A nanobody against a RelE/ParE family toxin from Flexithrix dorotheae

Target toxin: MELYQVIFSHKAFEDVQEAVEWYEEQKQGLGIEFTLKLEEAKVLLESNPELYRKVEAEIRKMSLKKFPYALFYEIDEPAREVGIIAVLHHKRGPEVFKKRLKLE

Starting nanobody: QVQLVETGGGLVQAGGSLRLSCATSGFIFELFNMGWYRQAPGKERELVASITRSGRTNYADSVKGRFTISRDNAKNTISLEMNSLKPDDTAVYYCNIVLGGGRPLDNWGQGTQVTVSS

The predicted pose of the binder on its target:
Amino acid sequence: MELYQVIFSHKAFEDVQEAVEWYEEQKQGLGIEFTLKLEEAKVLLESNPELYRKVEAEIRKMSLKKFPYALFYEIDEPAREVGIIAVLHHKRGPEVFKKRLKLE
Amino acid sequence: QVQLVETGGGLVQAGGSLRLSCATSGFIFELFNMGWYRQAPGKERELVASITRSGRTNYADSVKGRFTISRDNAKNTISLEMNSLKPDDTAVYYCNIVLGGGRPLDNWGQGTQVTVSS
């Protein structure tokens, strides 16, 4: 079984940093839990990124356990890569990652 | 589970050198800024060096020019090369994720003791 390489875009890195800092401000230790759930999601995407539905064009959405956040990603099958475009609170959803795609 | 394992401490004479290493697991290492903190007896823990995910470094004034932080995203490690050590550098050294304003996550390893004799 050959795993996919999961790669976070620069903007997705910023999303994660913002989320972790926000949760640590709410309660000490919540940012740690967020990073654990994010790593669990990454592992699932390394194995079976095609299991999650497309929500716009080739972009797929995977909801994070415990936290109201989702990973938005696309698959590059020839390269066996999963590109994470955004990690967003569910209330911010589609409009943010659509803007990121238009700037391509 | 987030784990941080510090190694490389020891006893060294003033003017000597040490290289600390931090092995990490339980989080996606390349997503985070990382740093070294230290705590001397009776003092608060302080950030002495940090490195961003892209490799940009920052140092406390007390260690500038003597300490060098580096990271290896392939091995999920950071290192601290310490030269021209002084007795005032005696402390337990810890690595951690560095948030905005130099704030660490509240999840610490055991640390590694550095003792500098005069």

The site was a mostly helical surface of the toxin, where hydrophobic Phe8, Phe13, Val16, Val20, Ile32 and Leu38 lay among polar residues such as Gln17, Glu21, Glu24 and Glu39. The binder met it mainly with its CDR1 and CDR3 loops. All structures and changes in binding were computed, not measured. Numbering runs sequentially along each chain, not by an antibody scheme. The reference in each trial was the best design so far, initially the starting nanobody.

Trial 1. Leucine 105 to tyrosine changed a CDR3 residue that lay against the target's Glu24 and Ile32. For this variant, predicted affinity declined sharply. No reliable binding pose emerged, perhaps because the ring was too large for the space.

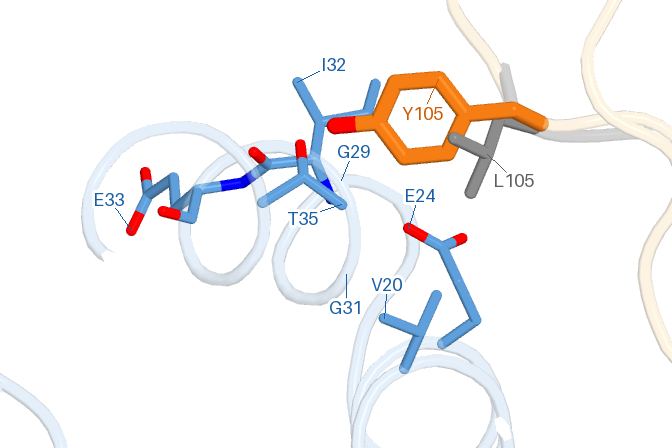
Leucine 105 to tyrosine, overlaid on the earlier pose near target Glu24 and Ile32, with the old side chain gray, the new one orange and target residues blue. Only one of the repeated predictions is pictured each time, with dashes for its possible hydrogen bonds; the text goes by what most predictions agree on, which may be fewer bonds.

Trial 2. Leucine 99 to phenylalanine replaced the CDR3 side chain resting on the target's Glu21. By the model's reckoning, the variant was a weaker binder than the reference. Its placement was uncertain, so a poor fit for the rigid ring was only a possible cause.

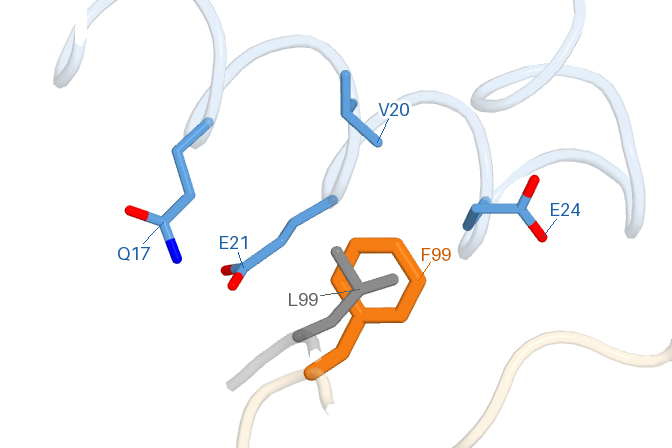
Leucine 99 to phenylalanine, with target Val20, Glu21 and Glu24.

Trial 3. Aspartate 106 to glycine removed a CDR3 side chain that touched and hydrogen-bonded to the target's Gln28. Compared with the reference, the variant showed a predicted gain in affinity, and it was carried forward. The Gly106 backbone bonded to target Glu24, and binder Arg103 formed a salt bridge with Glu25, although binder Arg53 lost its hydrogen bond to His10. Shedding a negative charge near these glutamates probably helped, as may glycine's flexibility.

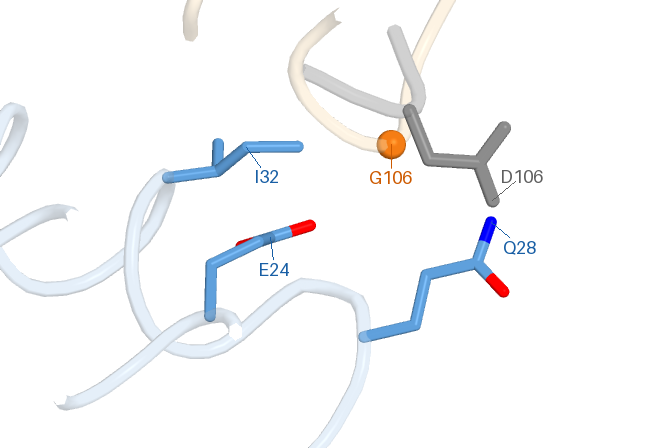
Aspartate 106 to glycine, with target Glu24, Gln28 and Ile32.

Trial 4. Isoleucine 28 to leucine altered a CDR1 residue nestled among the target's Phe8, Leu38, Glu39 and Lys42. The computed effect on binding was a large reduction. Leucine touched the same residues, but binder Val2 left target Leu36 and the bond from Gly106 to Glu24 disappeared. Moving the side chain's branch point may have shifted how the whole binder sat.

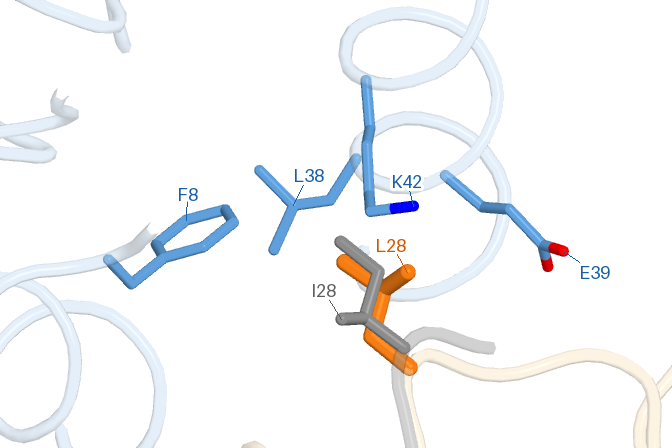
Isoleucine 28 to leucine, with target Phe8, Leu38, Glu39 and Lys42.

Trial 5. Leucine 31 to phenylalanine enlarged a CDR1 residue that contacted the target's Phe8, Phe13 and Val16. Predicted affinity declined. The ring kept those partners and reached Leu38, while the backbone bonded to Gln17. However, binder Ile28 lost Phe8, Val2 lost Leu36 and Leu99 lost Glu24, suggesting that the extra bulk displaced other contacts.

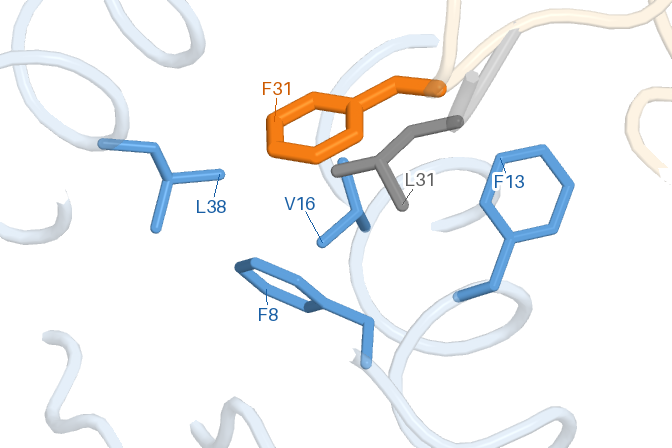
Leucine 31 to phenylalanine, with target Phe8, Phe13, Val16 and Leu38.

Trial 6. Phenylalanine 32 to leucine shrank the CDR1 side chain covering the target's Val16, Val20 and Thr35. The model rated this variant a weaker binder than the reference. Leucine only grazed Phe13, Val16, Gln17 and Thr35, and was apparently too small to cover the patch.

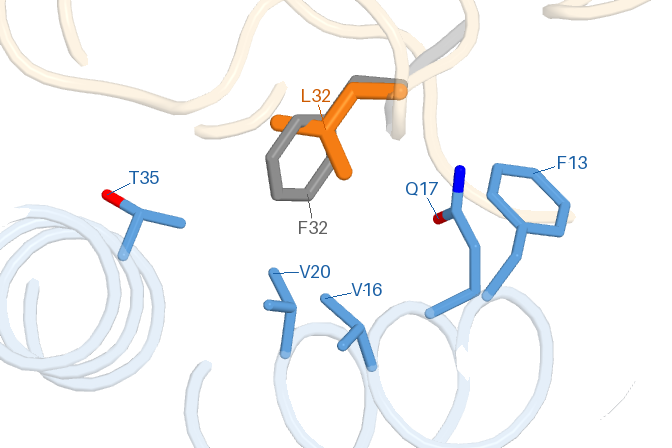
Phenylalanine 32 to leucine, with target Val16, Val20 and Thr35.

Trial 7. Leucine 99 to tryptophan put a double ring where leucine now lay along the target's Glu21 and Glu24. Relative to the reference, the variant showed a large predicted loss of affinity. As with phenylalanine, the model settled on no dependable pose, consistent with little room for aromatics here.

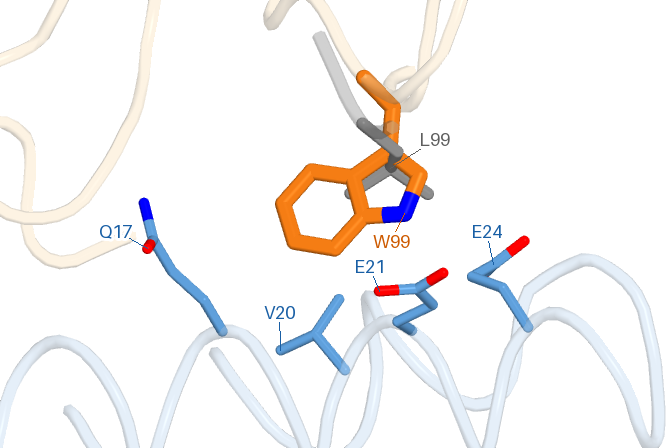
Leucine 99 to tryptophan, with target Val20, Glu21 and Glu24.

Trial 8. Isoleucine 28 to glutamine brought an amide to the position contacting the target's Phe8, Leu38, Glu39 and Lys42. The predicted effect on binding was a steep reduction. The binder could not be placed with confidence, but a flexible polar chain was plausibly a poor partner for Phe8 and Leu38.

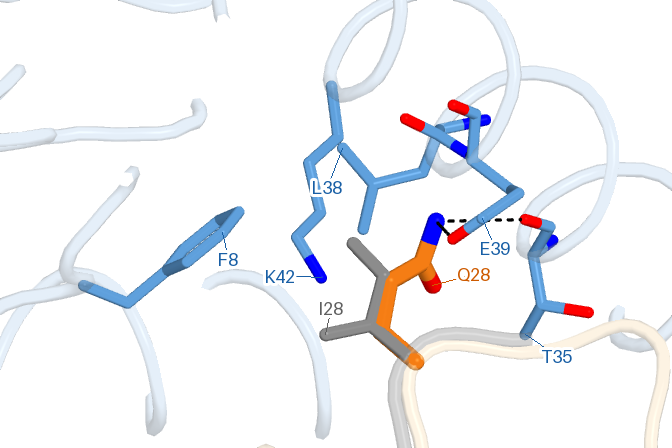
Isoleucine 28 to glutamine, with target Phe8, Leu38, Glu39 and Lys42.

Trial 9. Asparagine 107 to histidine changed the end of CDR3, which leaned on the target's Ile32. Predicted affinity improved, and this variant became the reference. Histidine touched the same residue, so the contacts did not explain the gain, though its ring may have offered Ile32 a broader surface.

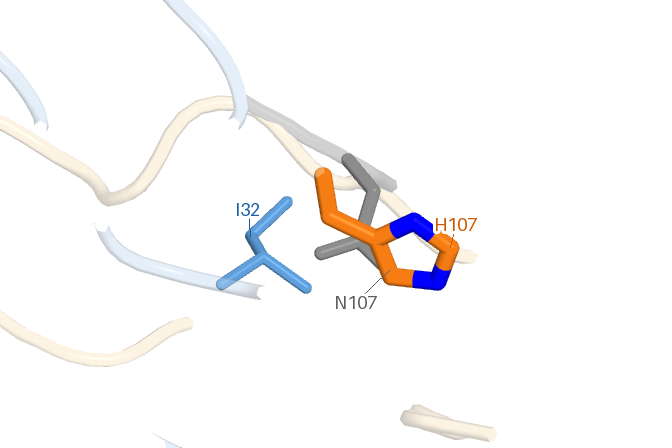
Asparagine 107 to histidine, with target Ile32.

Trial 10. Phenylalanine 27 to glutamine altered a CDR1 residue whose backbone hydrogen-bonded to the target's Glu39. By the model's reckoning, the variant was a far weaker binder. Gln27 bonded to target Lys42, and the backbone bond to Glu39 passed to binder Ile28. Ile28 lost Phe8 and Lys42, and binder Leu31 lost Val16, suggesting that the phenyl ring had supported the loop's shape.

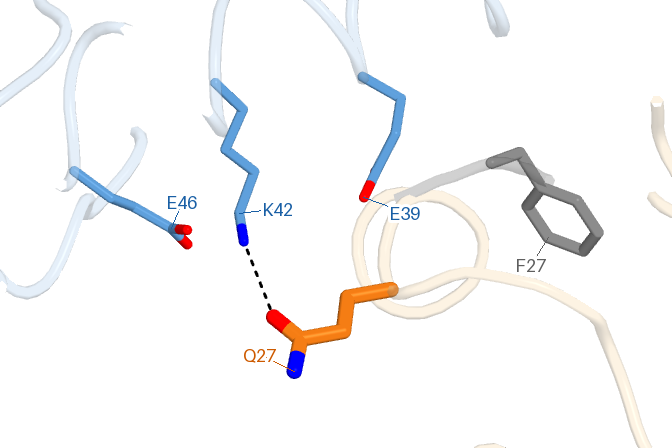
Phenylalanine 27 to glutamine, with the old binder overlaid on the new pose near target Glu39 and Lys42.

Trial 11. Isoleucine 28 to tyrosine set a phenol ring where isoleucine met the target's Phe8, Leu38, Glu39 and Lys42. Against the reference, the variant showed a large computed loss of affinity. Tyrosine kept Phe8 and Lys42 and bonded to the backbone of target Val6, but left Leu38 and Glu39. Binder Leu31 also lost Val16 and its bond to Gln17, as though the long ring had levered CDR1 aside.

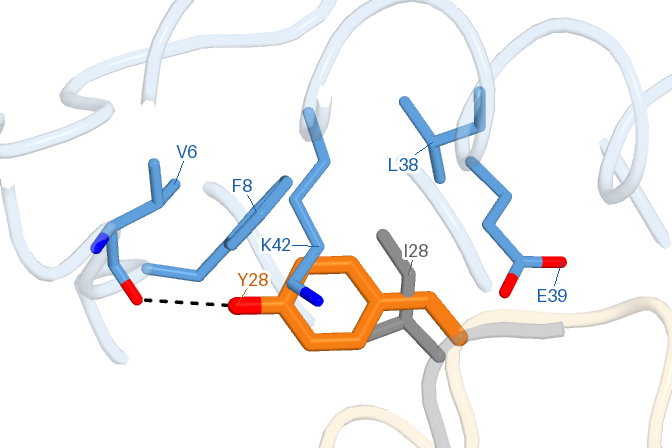
Isoleucine 28 to tyrosine, with target Val6, Phe8 and Lys42.

Trial 12. Leucine 31 to tyrosine replaced a residue that touched the target's Phe8 and Val16 and bonded through its backbone to Gln17. The modelled effect on binding was a large reduction. Tyrosine contacted Phe8, Phe13, Thr35 and Leu38 and hydrogen-bonded to Glu39, while binder Ile28 lost Phe8 and Lys42, and Phe32 lost Val16. Like phenylalanine, it seemed to gain contacts at its neighbors' expense.

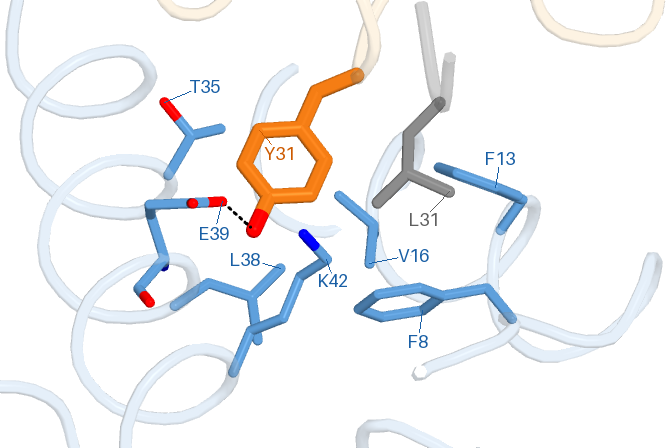
Leucine 31 to tyrosine, with target Phe8, Phe13, Leu38 and Glu39.

Trial 13. Phenylalanine 32 to histidine swapped the ring lying on the target's Val16, Gln17, Val20 and Thr35 for a smaller, polar one. Predicted affinity declined. Histidine merely brushed those residues. Taken with the leucine result, this suggested that the patch needed both size and hydrophobicity.

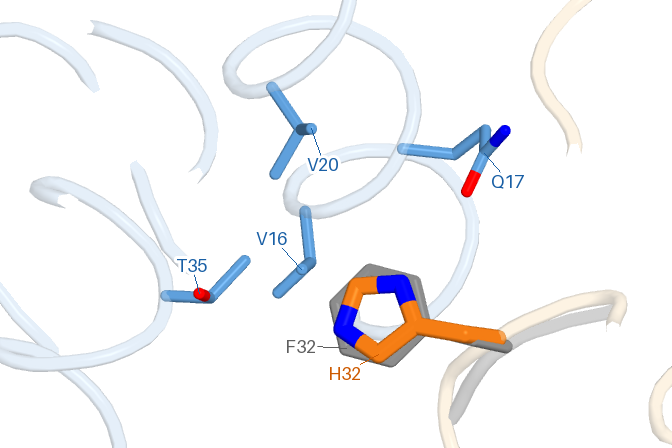
Phenylalanine 32 to histidine, with target Val16, Gln17, Val20 and Thr35.

Trial 14. Asparagine 33 to glycine removed a CDR1 side chain in glancing contact with the target's Phe13. The model rated the variant about as good a binder as the reference, and it was not adopted. Glycine made no consistent target contact, so asparagine had probably contributed little.

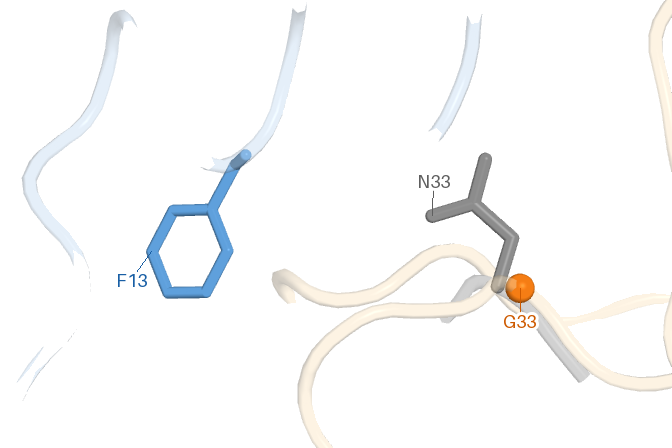
Asparagine 33 to glycine, with target Phe13.

Trial 15. Phenylalanine 27 to histidine placed a polar ring on the residue whose backbone bonded to the target's Glu39. Compared with the reference, the variant showed a large predicted loss of affinity. Histidine only skimmed Glu39 and Lys42. As with glutamine, binder Ile28 took over the backbone bond and lost Phe8 and Lys42, again implying that phenylalanine held the loop in position.

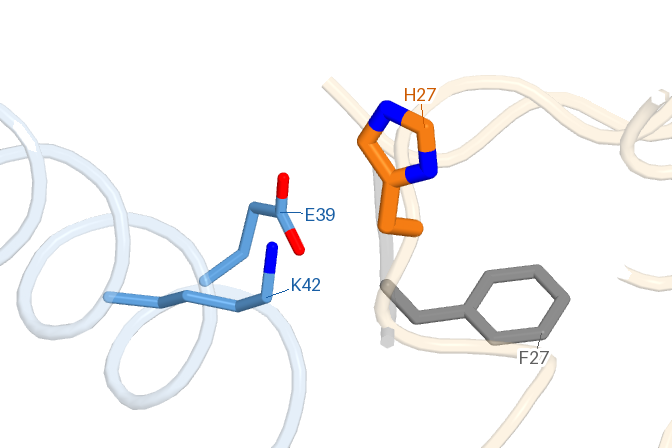
Phenylalanine 27 to histidine, with the old binder overlaid on the new pose near target Glu39 and Lys42.

Trial 16. Isoleucine 28 to threonine put a smaller, hydroxyl-bearing residue against the target's Phe8, Leu38, Glu39 and Lys42. The predicted effect on binding was a reduction, though milder than for the other substitutions here. Threonine kept Lys42 and bonded to Glu39 through backbone and side chain, but lost Phe8 and Leu38. Sharing isoleucine's branching at the beta carbon may have limited the damage.

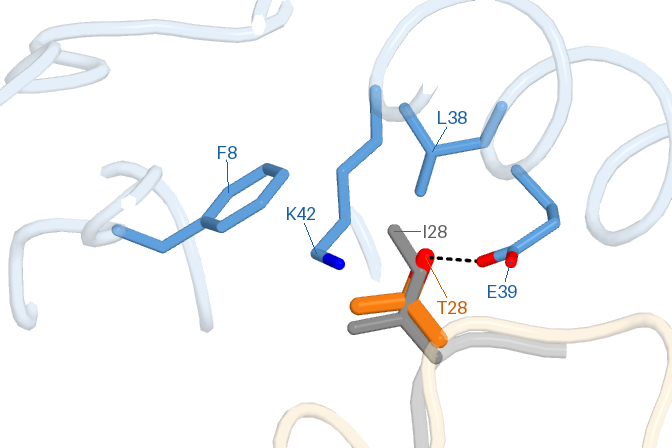
Isoleucine 28 to threonine, with target Phe8, Leu38, Glu39 and Lys42.

Trial 17. Leucine 99 to isoleucine reshaped the side chain lying along the target's Glu21 and Glu24. Predicted affinity held about steady, and the reference was retained. Isoleucine kept both contacts, and binder Leu105 reached target Val20. The position appeared to accept either aliphatic shape at this size.

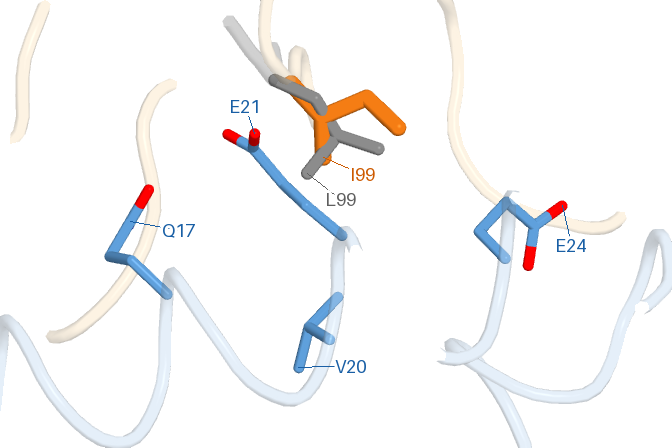
Leucine 99 to isoleucine, with target Val20, Glu21 and Glu24.

Trial 18. Leucine 105 to valine shortened a residue that touched the target's Glu24, Gly31 and Ile32. By the model's reckoning, the variant was a stronger binder than the reference, and it was kept. Valine retained Glu24 and Ile32, while binder Leu99 gained target Val20. A smaller side chain may have let CDR3 settle closer, which also fitted the tyrosine result.

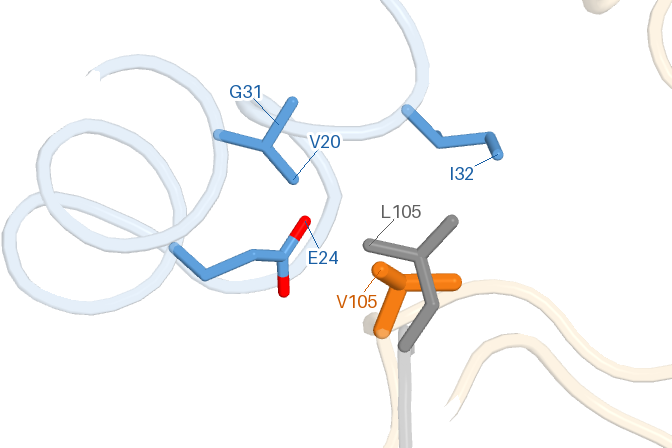
Leucine 105 to valine, with target Val20, Glu24, Gly31 and Ile32.

The best design combined aspartate 106 to glycine, asparagine 107 to histidine and leucine 105 to valine. It was predicted to bind far better than the starting nanobody, with a confidently modelled interface.

Final nanobody: QVQLVETGGGLVQAGGSLRLSCATSGFIFELFNMGWYRQAPGKERELVASITRSGRTNYADSVKGRFTISRDNAKNTISLEMNSLKPDDTAVYYCNIVLGGGRPVGHWGQGTQVTVSS

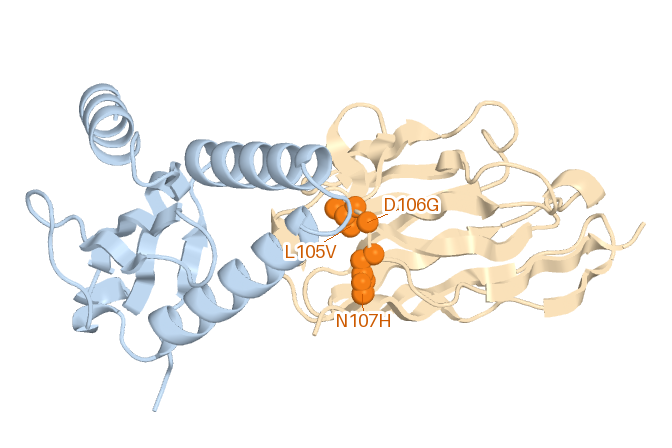
The final complex, with the target pale blue, the binder pale orange and the side chains that differ from the start as orange spheres.

In CDR1, the predictions favored keeping the binder's hydrophobic residues: Ile28 against target Phe8 and Leu38, Leu31 against Phe8 and Val16, and Phe32 over Val16 and Val20. They also favored Phe27, probably as a support for the loop, while Asn33 mattered little.

In CDR3, they favored leucine or isoleucine at 99 along target Glu21 and Glu24, and a compact valine at 105 and histidine at 107 against target Ile32. Glycine was preferred to aspartate at 106, beside an acidic stretch where binder Arg103 finally paired with Glu21. The predictions argued against aromatics at 28, 31, 99 and 105, against polar replacements at 27, 28 and 32, and against new hydrogen bonds gained at the cost of CDR1's hydrophobic packing.